The target is a GntR family transcriptional regulator from Bifidobacterium.

Target sequence: MAIEIPDGRPVFVKVADRLAEAIAEGLVADGERIPSTTEISTAYQINPATVLKGMNLLVDRGLLEKRRGLGMFVTAGAGRSVRERRRSELLNGRFQDLVEEAKSLDVSREDLDAIIERVYQ

Starting nanobody, numbered sequentially along the chain: QVQLVESGGGLVQPGGRLRLSCAASGFTLMDYSMQWYRQSPGTERELVAAIKGFTGKTDYGDSVKGRFTISRDNAKTTVYLEMNSLKPEDTATYYCSAKRGSSDYWGRGTQVTVSS

Predicted complex (target, then binder):
Amino acid sequence: MAIEIPDGRPVFVKVADRLAEAIAEGLVADGERIPSTTEISTAYQINPATVLKGMNLLVDRGLLEKRRGLGMFVTAGAGRSVRERRRSELLNGRFQDLVEEAKSLDVSREDLDAIIERVYQ
Amino acid sequence: QVQLVESGGGLVQPGGRLRLSCAASGFTLMDYSMQWYRQSPGTERELVAAIKGFTGKTDYGDSVKGRFTISRDNAKTTVYLEMNSLKPEDTATYYCSAKRGSSDYWGRGTQVTVSS
């Protein structure tokens, strides 16, 4: 996703966000083990210590749990929790901002409805 | 831009082996579930093998279990299908696909022909 794109945030925060997104999208299910620090480091070309720091953010948020000798696992309810939070942030933030911008450019409601209909077909 | 390019197809005798490659560009493999499908003329496209991007868990169609192996190399952004003990009924065009959420990408396919 967007880990490689510079945006001023620390890399371990971007790792945490990417992992949370993977959980929300169902790439790894509740109760499943996430890939090792080494596998993630290799796949995204990120220092393993930075990957671990990002994982630990998700442990602190209750989305991952360490199982001694077995690795890091997605907690029960994590997928739903992340999806609900992202849905709320979209509907109550980013989408509202985009609609306000469209209104300021005199984009009609009819034009917006047409776009929505095209996407949902 | 996402691209999937299959290679490694060809003509092989029954009992032979082939290795198909799917070179991916424009995305990180771990972000996608990757699949191999095949289709013979007059038939519906059939799932052959899948590998989940994040977990690496694999799944296989019943007709190929024990004979085919899907694998990947995240560093090279390449997915493989190792085909052993090939049979005439394995003759088909083999397609690589990548799926994430509502996104569904396909390659052009590579032909595998198994005949004596």
């Amino acid at each position: 996703m967007a880990i490689e794109i510079p945006d001023g945030r620390p890399v371990f925060v971007k790792v945490a966000d990417r992992l949370a997104e993977a959980i929300a999208e169902g790439l790894v299910a509740d109760g499943e083990r996430i890939p090792s620090t080494t596998e993630i480091s290799t796949a995204y070309q990120i220092n393993p210590a930075t990957v671990l720091k990002g994982m630990n953010l998700l442990v602190d948020r209750g989305l991952l749990e360490k199982r001694r000798g077995l690795g890091m696992f997605v907690t029960a309810g994590a997928g739903r929790s992340v999806r609900e939070r992202r849905r709320s942030e979209l509907l109550n933030g980013r989408f509202q901002d985009l609609v306000e911008e469209a209104k300021s450019l005199d984009v009609s409601r009819e034009d917006l409805d047409a776009i929505i209909e095209r996407v949902y077909q | 831009q996402v691209q999937l390019v299959e290679s490694g197809g060809g003509l092989v005798q029954p009992g032979g082996r082939l290795r198909l490659s799917c070179a991916a560009s424009g995305f990180t493999l771990m972000d996608y579930s990757m699949q191999w499908y095949r289709q013979s003329p007059g038939t519906e496209r059939e799932l052959v093998a899948a590998i989940k991007g994040f977990t690496g868990k694999t799944d296989y169609g019943d007709s190929v279990k024990g004979r085919f192996t899907i694998s990947r190399d995240n560093a090279k952004t390449t997915v493989y299908l190792e085909m052993n003990s090939l049979k005439p009924e394995d003759t088909a065009t083999y397609y690589c696909s990548a799926k994430r959420g509502s996104s569904d990408y396909w390659g052009r396919g590579t032909q595998v022909t198994v005949s004596s």

All structures and outcomes here are computed predictions, and none comes from a laboratory measurement.

The first design carries R100L and is predicted to impair binding. In the starting binder, Arg100 of CDR3 forms salt bridges with Glu21 and Glu25 on a target helix, although it also lies near the like charge of target Arg18. Leucine removes both the attraction and the repulsion, and the variant cannot be placed reliably on the target. The bridges may outweigh the repulsion in this starting design, which remains the running best.

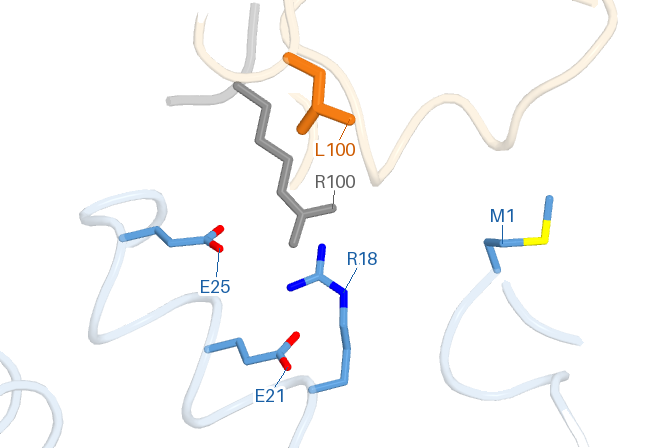
R100L beside target Arg18, Glu21 and Glu25, with the old side chain in gray, the new one in orange and target residues in blue. The close-ups each come from a single predicted structure, whose polar contacts are dashed; the text counts only contacts that most of the models share.

F54N+T55I+R100A is far inferior by the score. In CDR2, Phe54 rests against a hydrophobic patch made of target Leu19, Ala22, Leu27, Val28 and Pro35, and Thr55 also meets Val28. A small, polar asparagine is probably a poor cover for that patch, and alanine gives up the Arg100 salt bridges. No dependable binding mode emerges, and the blame cannot be divided among the edits.

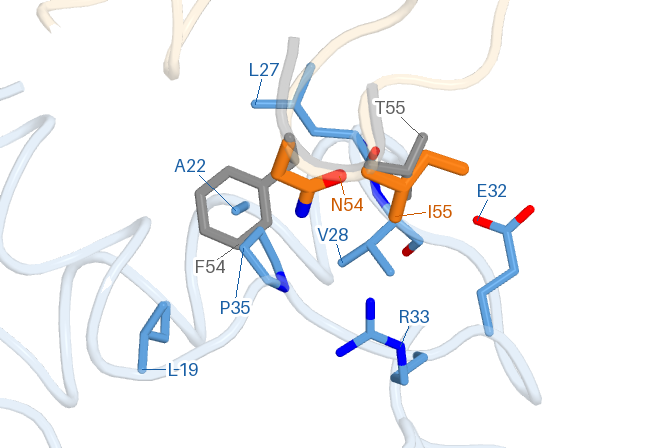
F54N+T55I overlaid on the earlier pose, near target Leu19, Ala22, Leu27, Val28 and Pro35.

With K52R+F54R, the prediction is a large impairment of binding. Binder Lys52 has no stable target contact to lose, so suspicion falls on position 54, where a charged group replaces the ring covering the hydrophobic patch. Burying a charge is generally costly, but the variant's placement is uncertain and neither edit is tested alone.

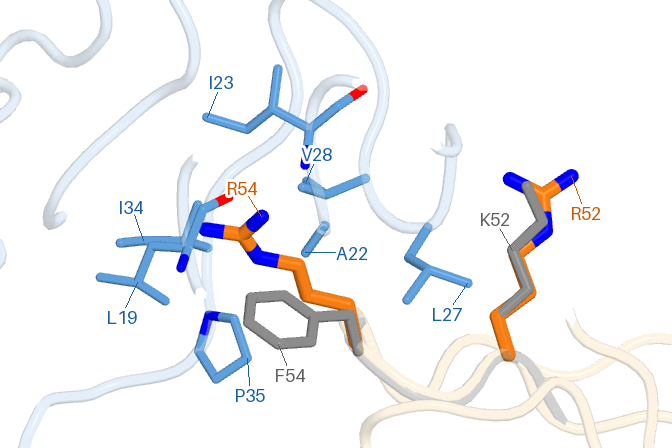
K52R+F54R superimposed on the earlier pose, with target Leu19, Ala22, Leu27, Val28 and Pro35.

R100N is predicted to be harmful. Asparagine is polar, but it lacks the reach and charge that let arginine pair with target Glu21 and Glu25. As with leucine, the complex is poorly defined, which suggests that polarity alone cannot replace those bridges in the starting binder.

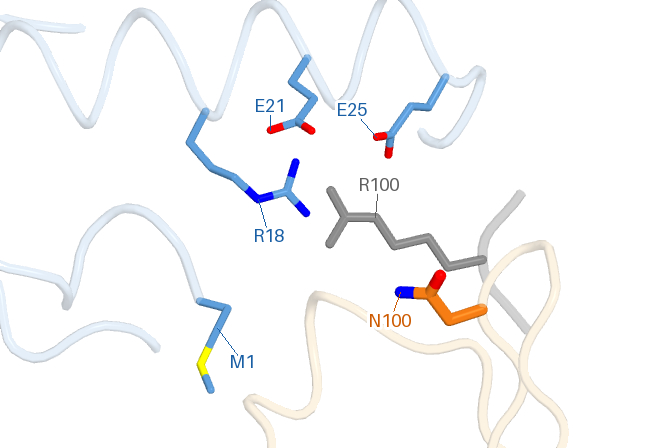
R100N with target Arg18, Glu21 and Glu25.

The design with M30Y+T55I is inferior by the score. Met30 of CDR1 lies against target Pro35, Glu39, Ile40, Ala43 and Tyr44, a mostly nonpolar surface. Tyrosine brings a hydroxyl that may be hard to accommodate there, while isoleucine adds bulk at binder position 55, next to target Val28. Without a trustworthy pose, either edit could be responsible.

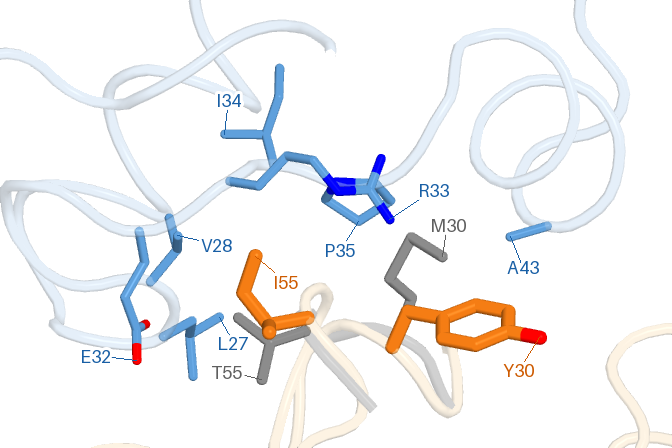
M30Y+T55I laid over the earlier pose, near target Val28, Glu32, Pro35 and Ala43.

G53P is predicted to improve binding and becomes the running best. Gly53 in CDR2 makes no lasting contact, whereas the proline ring touches target Leu27, extending the nonpolar contact made by the neighbouring Phe54. Proline also restricts the backbone and may help hold the loop in a suitable shape. Binder Thr28 loses its contact with target Ala43, apparently an affordable cost.

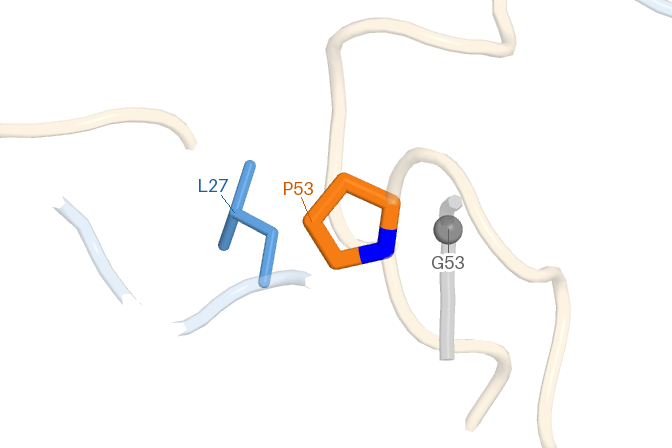
G53P next to target Leu27.

M30F+F54W, added to the Pro53 design, is superior by the score, and both edits are carried forward. Trp54 keeps the hydrophobic contacts of phenylalanine, reaches target Arg18 and forms a hydrogen bond with target Tyr44. Its indole offers a broader surface and an NH donor that phenylalanine lacks. Phe30 retains methionine's contacts with target Pro35, Ala43 and Tyr44 and, relative to the running best, trades Glu39 for the nonpolar Ile40. Binder Thr55 loses its packing against target Val28. Both new rings look well suited, but their contributions cannot be separated.

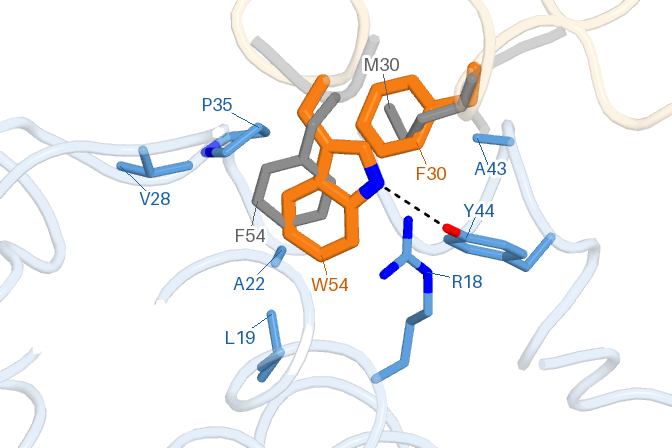
M30F+F54W among target Arg18, Leu19, Ala22, Val28, Pro35, Ala43 and Tyr44.

F30L+P53F is predicted to be very harmful. Leucine offers less surface than Phe30 to target Pro35, Ile40, Ala43 and Tyr44, and a large ring replaces the compact proline beside target Leu27. The binder no longer has a well-defined position, and this pair alone does not show which edit matters.

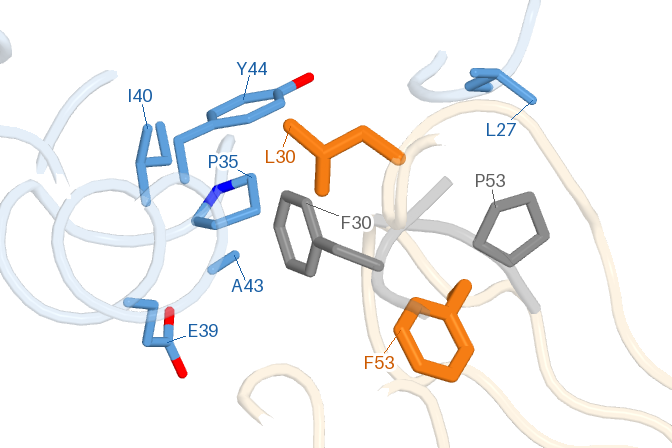
F30L+P53F with target Leu27, Pro35, Ile40, Ala43 and Tyr44.

P53F by itself is far inferior by the score, again with no reliable pose. This edit is therefore enough to account for the preceding loss, leaving the effect of Leu30 unknown. Extra hydrophobic surface near target Leu27 does not substitute for proline, whose small size or backbone constraint is probably what counts.

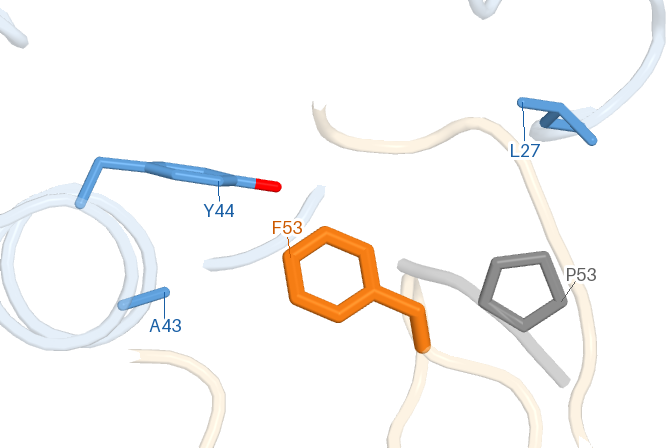
P53F with target Leu27, Ala43 and Tyr44.

T28I+L29I+K52S is predicted to be helpful, and all three edits join the running best. In CDR1, Ile28 leans on target Tyr44 just as threonine does, while binder positions 29 and 52 have no persistent target contact before or after. The contacts do not explain the gain. A more hydrophobic partner for the tyrosine ring, or a subtle change in the loops, is only a possibility.

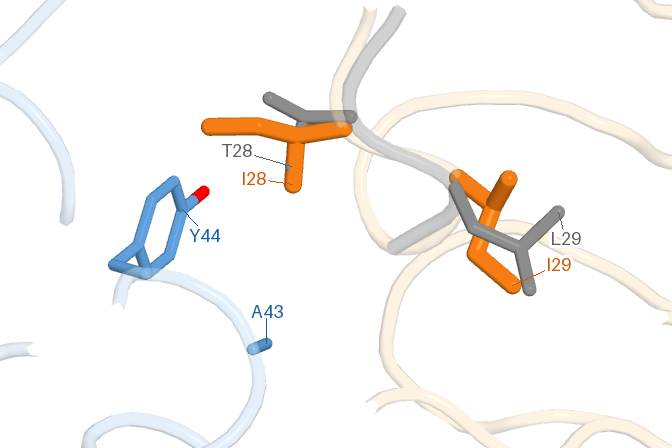
T28I+L29I near target Ala43 and Tyr44.

Combining I28R+P53L+R100G is predicted to impair binding severely. The design puts a charge where Ile28 meets target Tyr44, removes the proline beside target Leu27, and deletes the side chain that bridges to target Glu21 and Glu25. With all three CDRs altered and no convincing complex, no single cause can be identified.

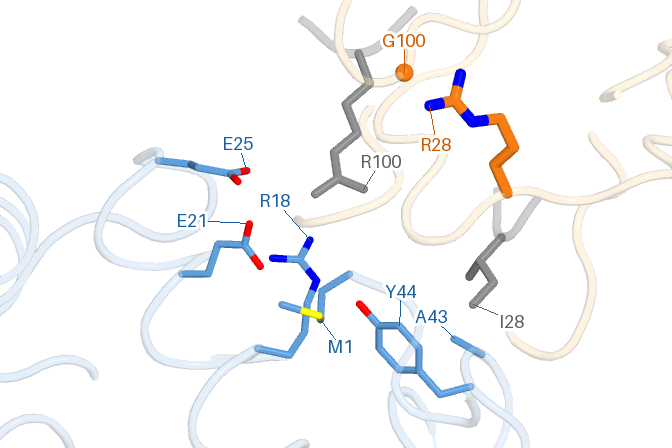
I28R+R100G overlaid on the earlier pose, with target Arg18, Glu21, Glu25, Ala43 and Tyr44.

D31L proves far inferior by the score. Asp31 in CDR1 forms a salt bridge with target Arg18, and it both touches and hydrogen bonds to target Tyr44. Leucine is roughly similar in shape, but its side chain can make neither polar interaction, and the variant finds no clear binding mode. As a lone edit, it gives good reason to infer that the carboxylate matters.

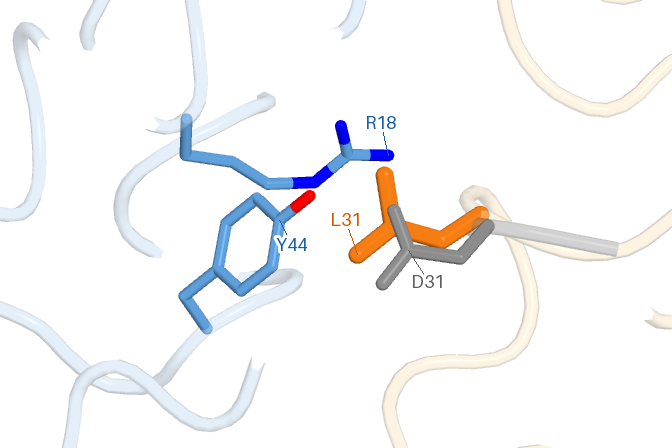
D31L superimposed on the earlier pose, beside target Arg18 and Tyr44.

K99R+G101K is predicted to be harmless but brings no clear gain, so the running best stands. CDR3 position 99 has no steady contact with either side chain. Lys101 gains packing and a salt bridge with target Glu25, where glycine has neither. The cost of desolvating and ordering a flexible lysine may cancel the attraction.

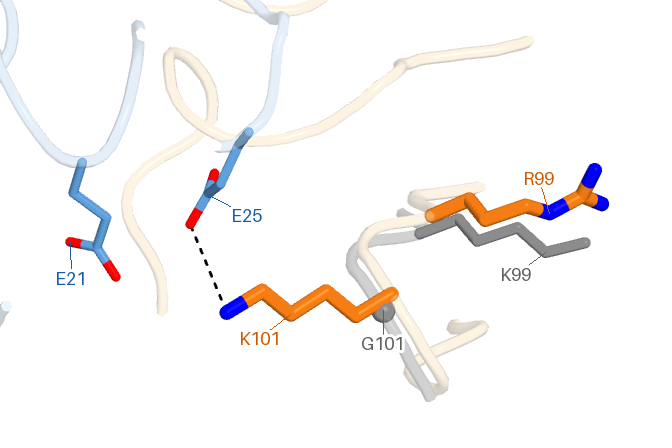
K99R+G101K near target Glu21 and Glu25.

P53F, now on the background containing Ile28, Ile29 and Ser52, is predicted to be very harmful. The proline that touches target Leu27 is gone, and the binder's placement again becomes uncertain. Having the smaller serine next door evidently does not make phenylalanine acceptable.

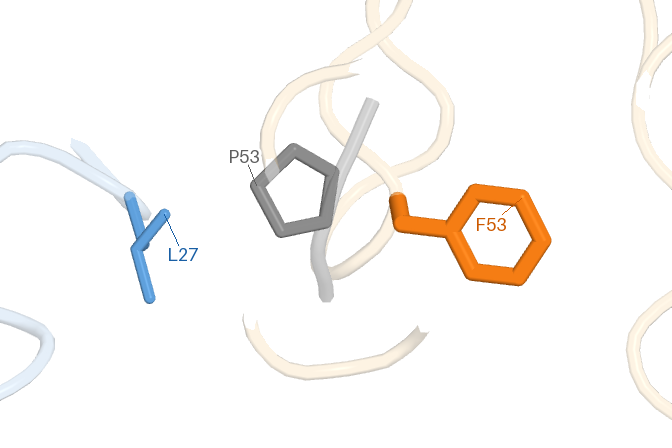
P53F beside target Leu27.

The design with I28L+D31N+R100K is much inferior by the score and has no dependable pose. Each edit is chemically conservative: leucine remains a nonpolar option for target Tyr44, and lysine keeps a positive charge for the target glutamates. Asparagine, however, cannot form the Asp31 salt bridge to target Arg18. That makes it the leading suspect, in line with D31L, though it is not isolated here.

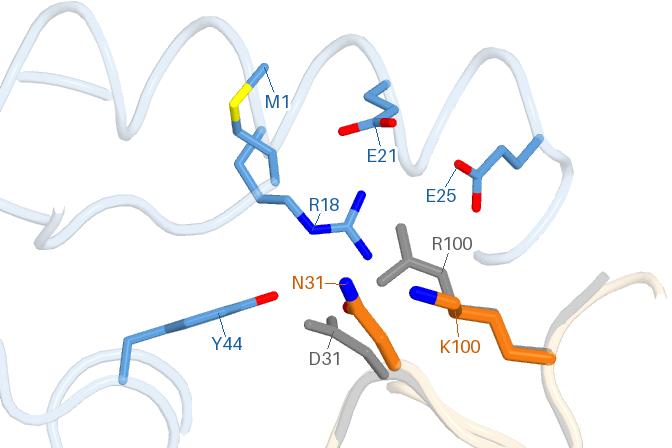
D31N+R100K laid over the earlier pose, with target Arg18, Glu21, Glu25 and Tyr44.

T55Y is predicted to impair binding greatly. Binder Thr55 only grazes target Leu27, Val28 and Glu32, whereas tyrosine lies against Val28, Arg33 and Pro35 and hydrogen bonds to the Arg33 backbone. Elsewhere, binder Trp54 gains target Ile34 but loses Arg18, and binder Phe30 loses target Ile40 and Tyr44. The likely reading is that the new ring makes its own contacts at the expense of more valuable ones.

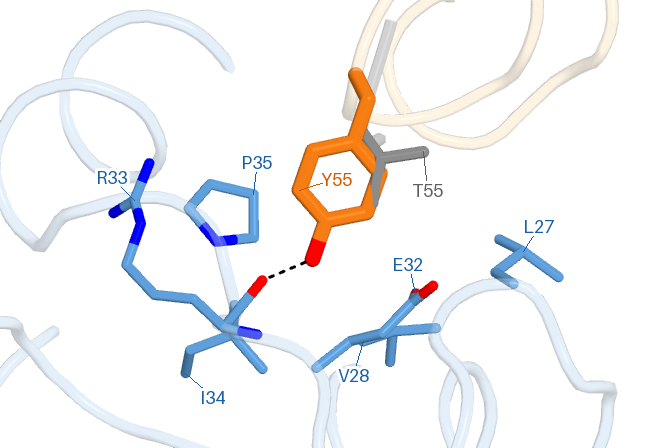
T55Y among target Leu27, Val28, Glu32, Arg33, Ile34 and Pro35.

S33T+G101K comes out about level by the score and is not kept. Neither serine nor threonine at CDR1 position 33 engages the target steadily. Lys101, unlike glycine, bridges to both target Glu21 and Glu25, so once more an added charge pairing on this helix comes with no clear predicted benefit.

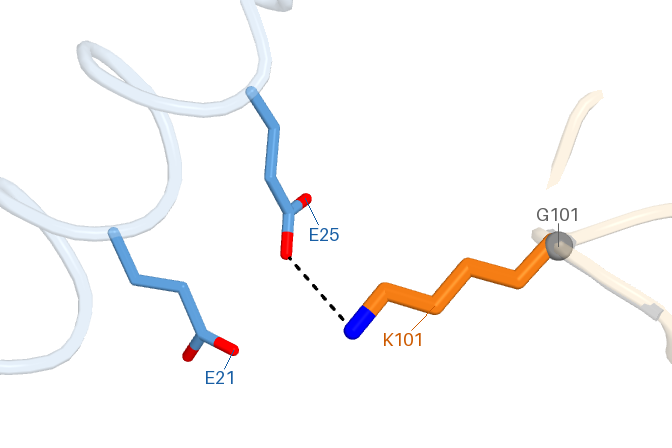
G101K with target Glu21 and Glu25.

R100T is predicted to be harmless, leaving the running best unchanged. Threonine gives up the bridges to target Glu21 and Glu25 and makes no stable contact of its own, but it also removes the like charge near target Arg18. Since leucine and asparagine are harmful in the predictions for the starting design, the revised CDR1 and CDR2 may have made the bridges dispensable. Threonine could also simply suit the loop better, and the contacts cannot tell these explanations apart.

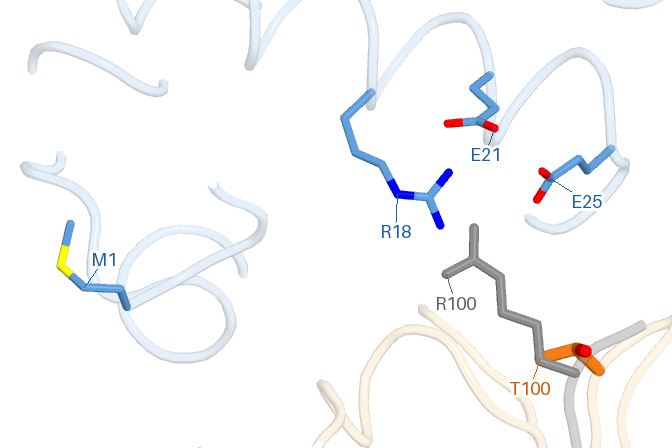
R100T near target Arg18, Glu21 and Glu25.

F30D+K57D is predicted to be strongly harmful, and the binder cannot be placed with confidence. Aspartate at position 30 replaces a ring with a charge against target Pro35, Ile40, Ala43 and Tyr44. In CDR2, Lys57 forms a salt bridge with target Glu32, which aspartate would be expected to repel. Either edit or both could explain the loss.

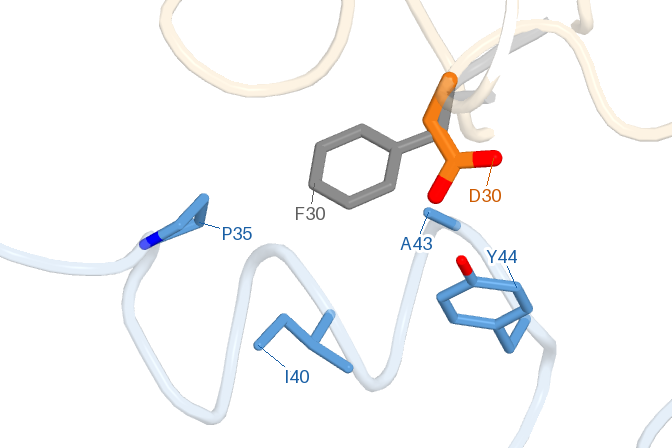
F30D overlaid on the earlier pose, with target Pro35, Ile40, Ala43 and Tyr44.

The best design overall carries T28I+L29I+M30F+K52S+G53P+F54W. It is far superior to the start by the score, and its interface is predicted with moderate confidence.

Final sequence: QVQLVESGGGLVQPGGRLRLSCAASGFIIFDYSMQWYRQSPGTERELVAAISPWTGKTDYGDSVKGRFTISRDNAKTTVYLEMNSLKPEDTATYYCSAKRGSSDYWGRGTQVTVSS

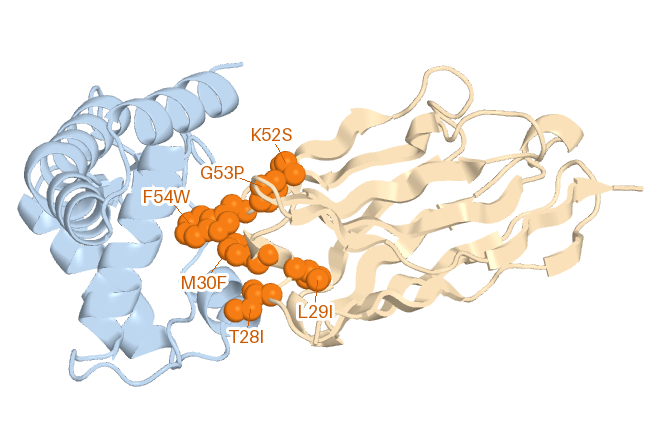
The whole final complex, with the target in pale blue, the binder in pale orange and the side chains that differ from the start as orange spheres.

Against this target, the predictions favor a hydrophobic core built from CDR1 and CDR2. They call for a large aromatic at binder position 54, where tryptophan covers target Leu19, Ala22, Leu27, Val28 and Pro35 and hydrogen bonds to Tyr44, and for a compact proline at 53 against target Leu27. Nonpolar side chains at 28 and 30, isoleucine and phenylalanine in the best design, complete the packing around target Tyr44, while framework Asn74 touches target Ala43.

Among the charges, Asp31 paired with target Arg18 has the clearest support. Lys57 opposite target Glu32 is reasonable to keep, although it is never tested alone. Positive charge in CDR3 is less decisive: Arg100 appears useful at the start but can give way to threonine in the best design, and designs with Lys101 gain nothing clear. The predictions disfavor phenylalanine at 53, tyrosine at 55, loss of the acid at 31, and designs that put small polar or charged side chains at 30 or 54.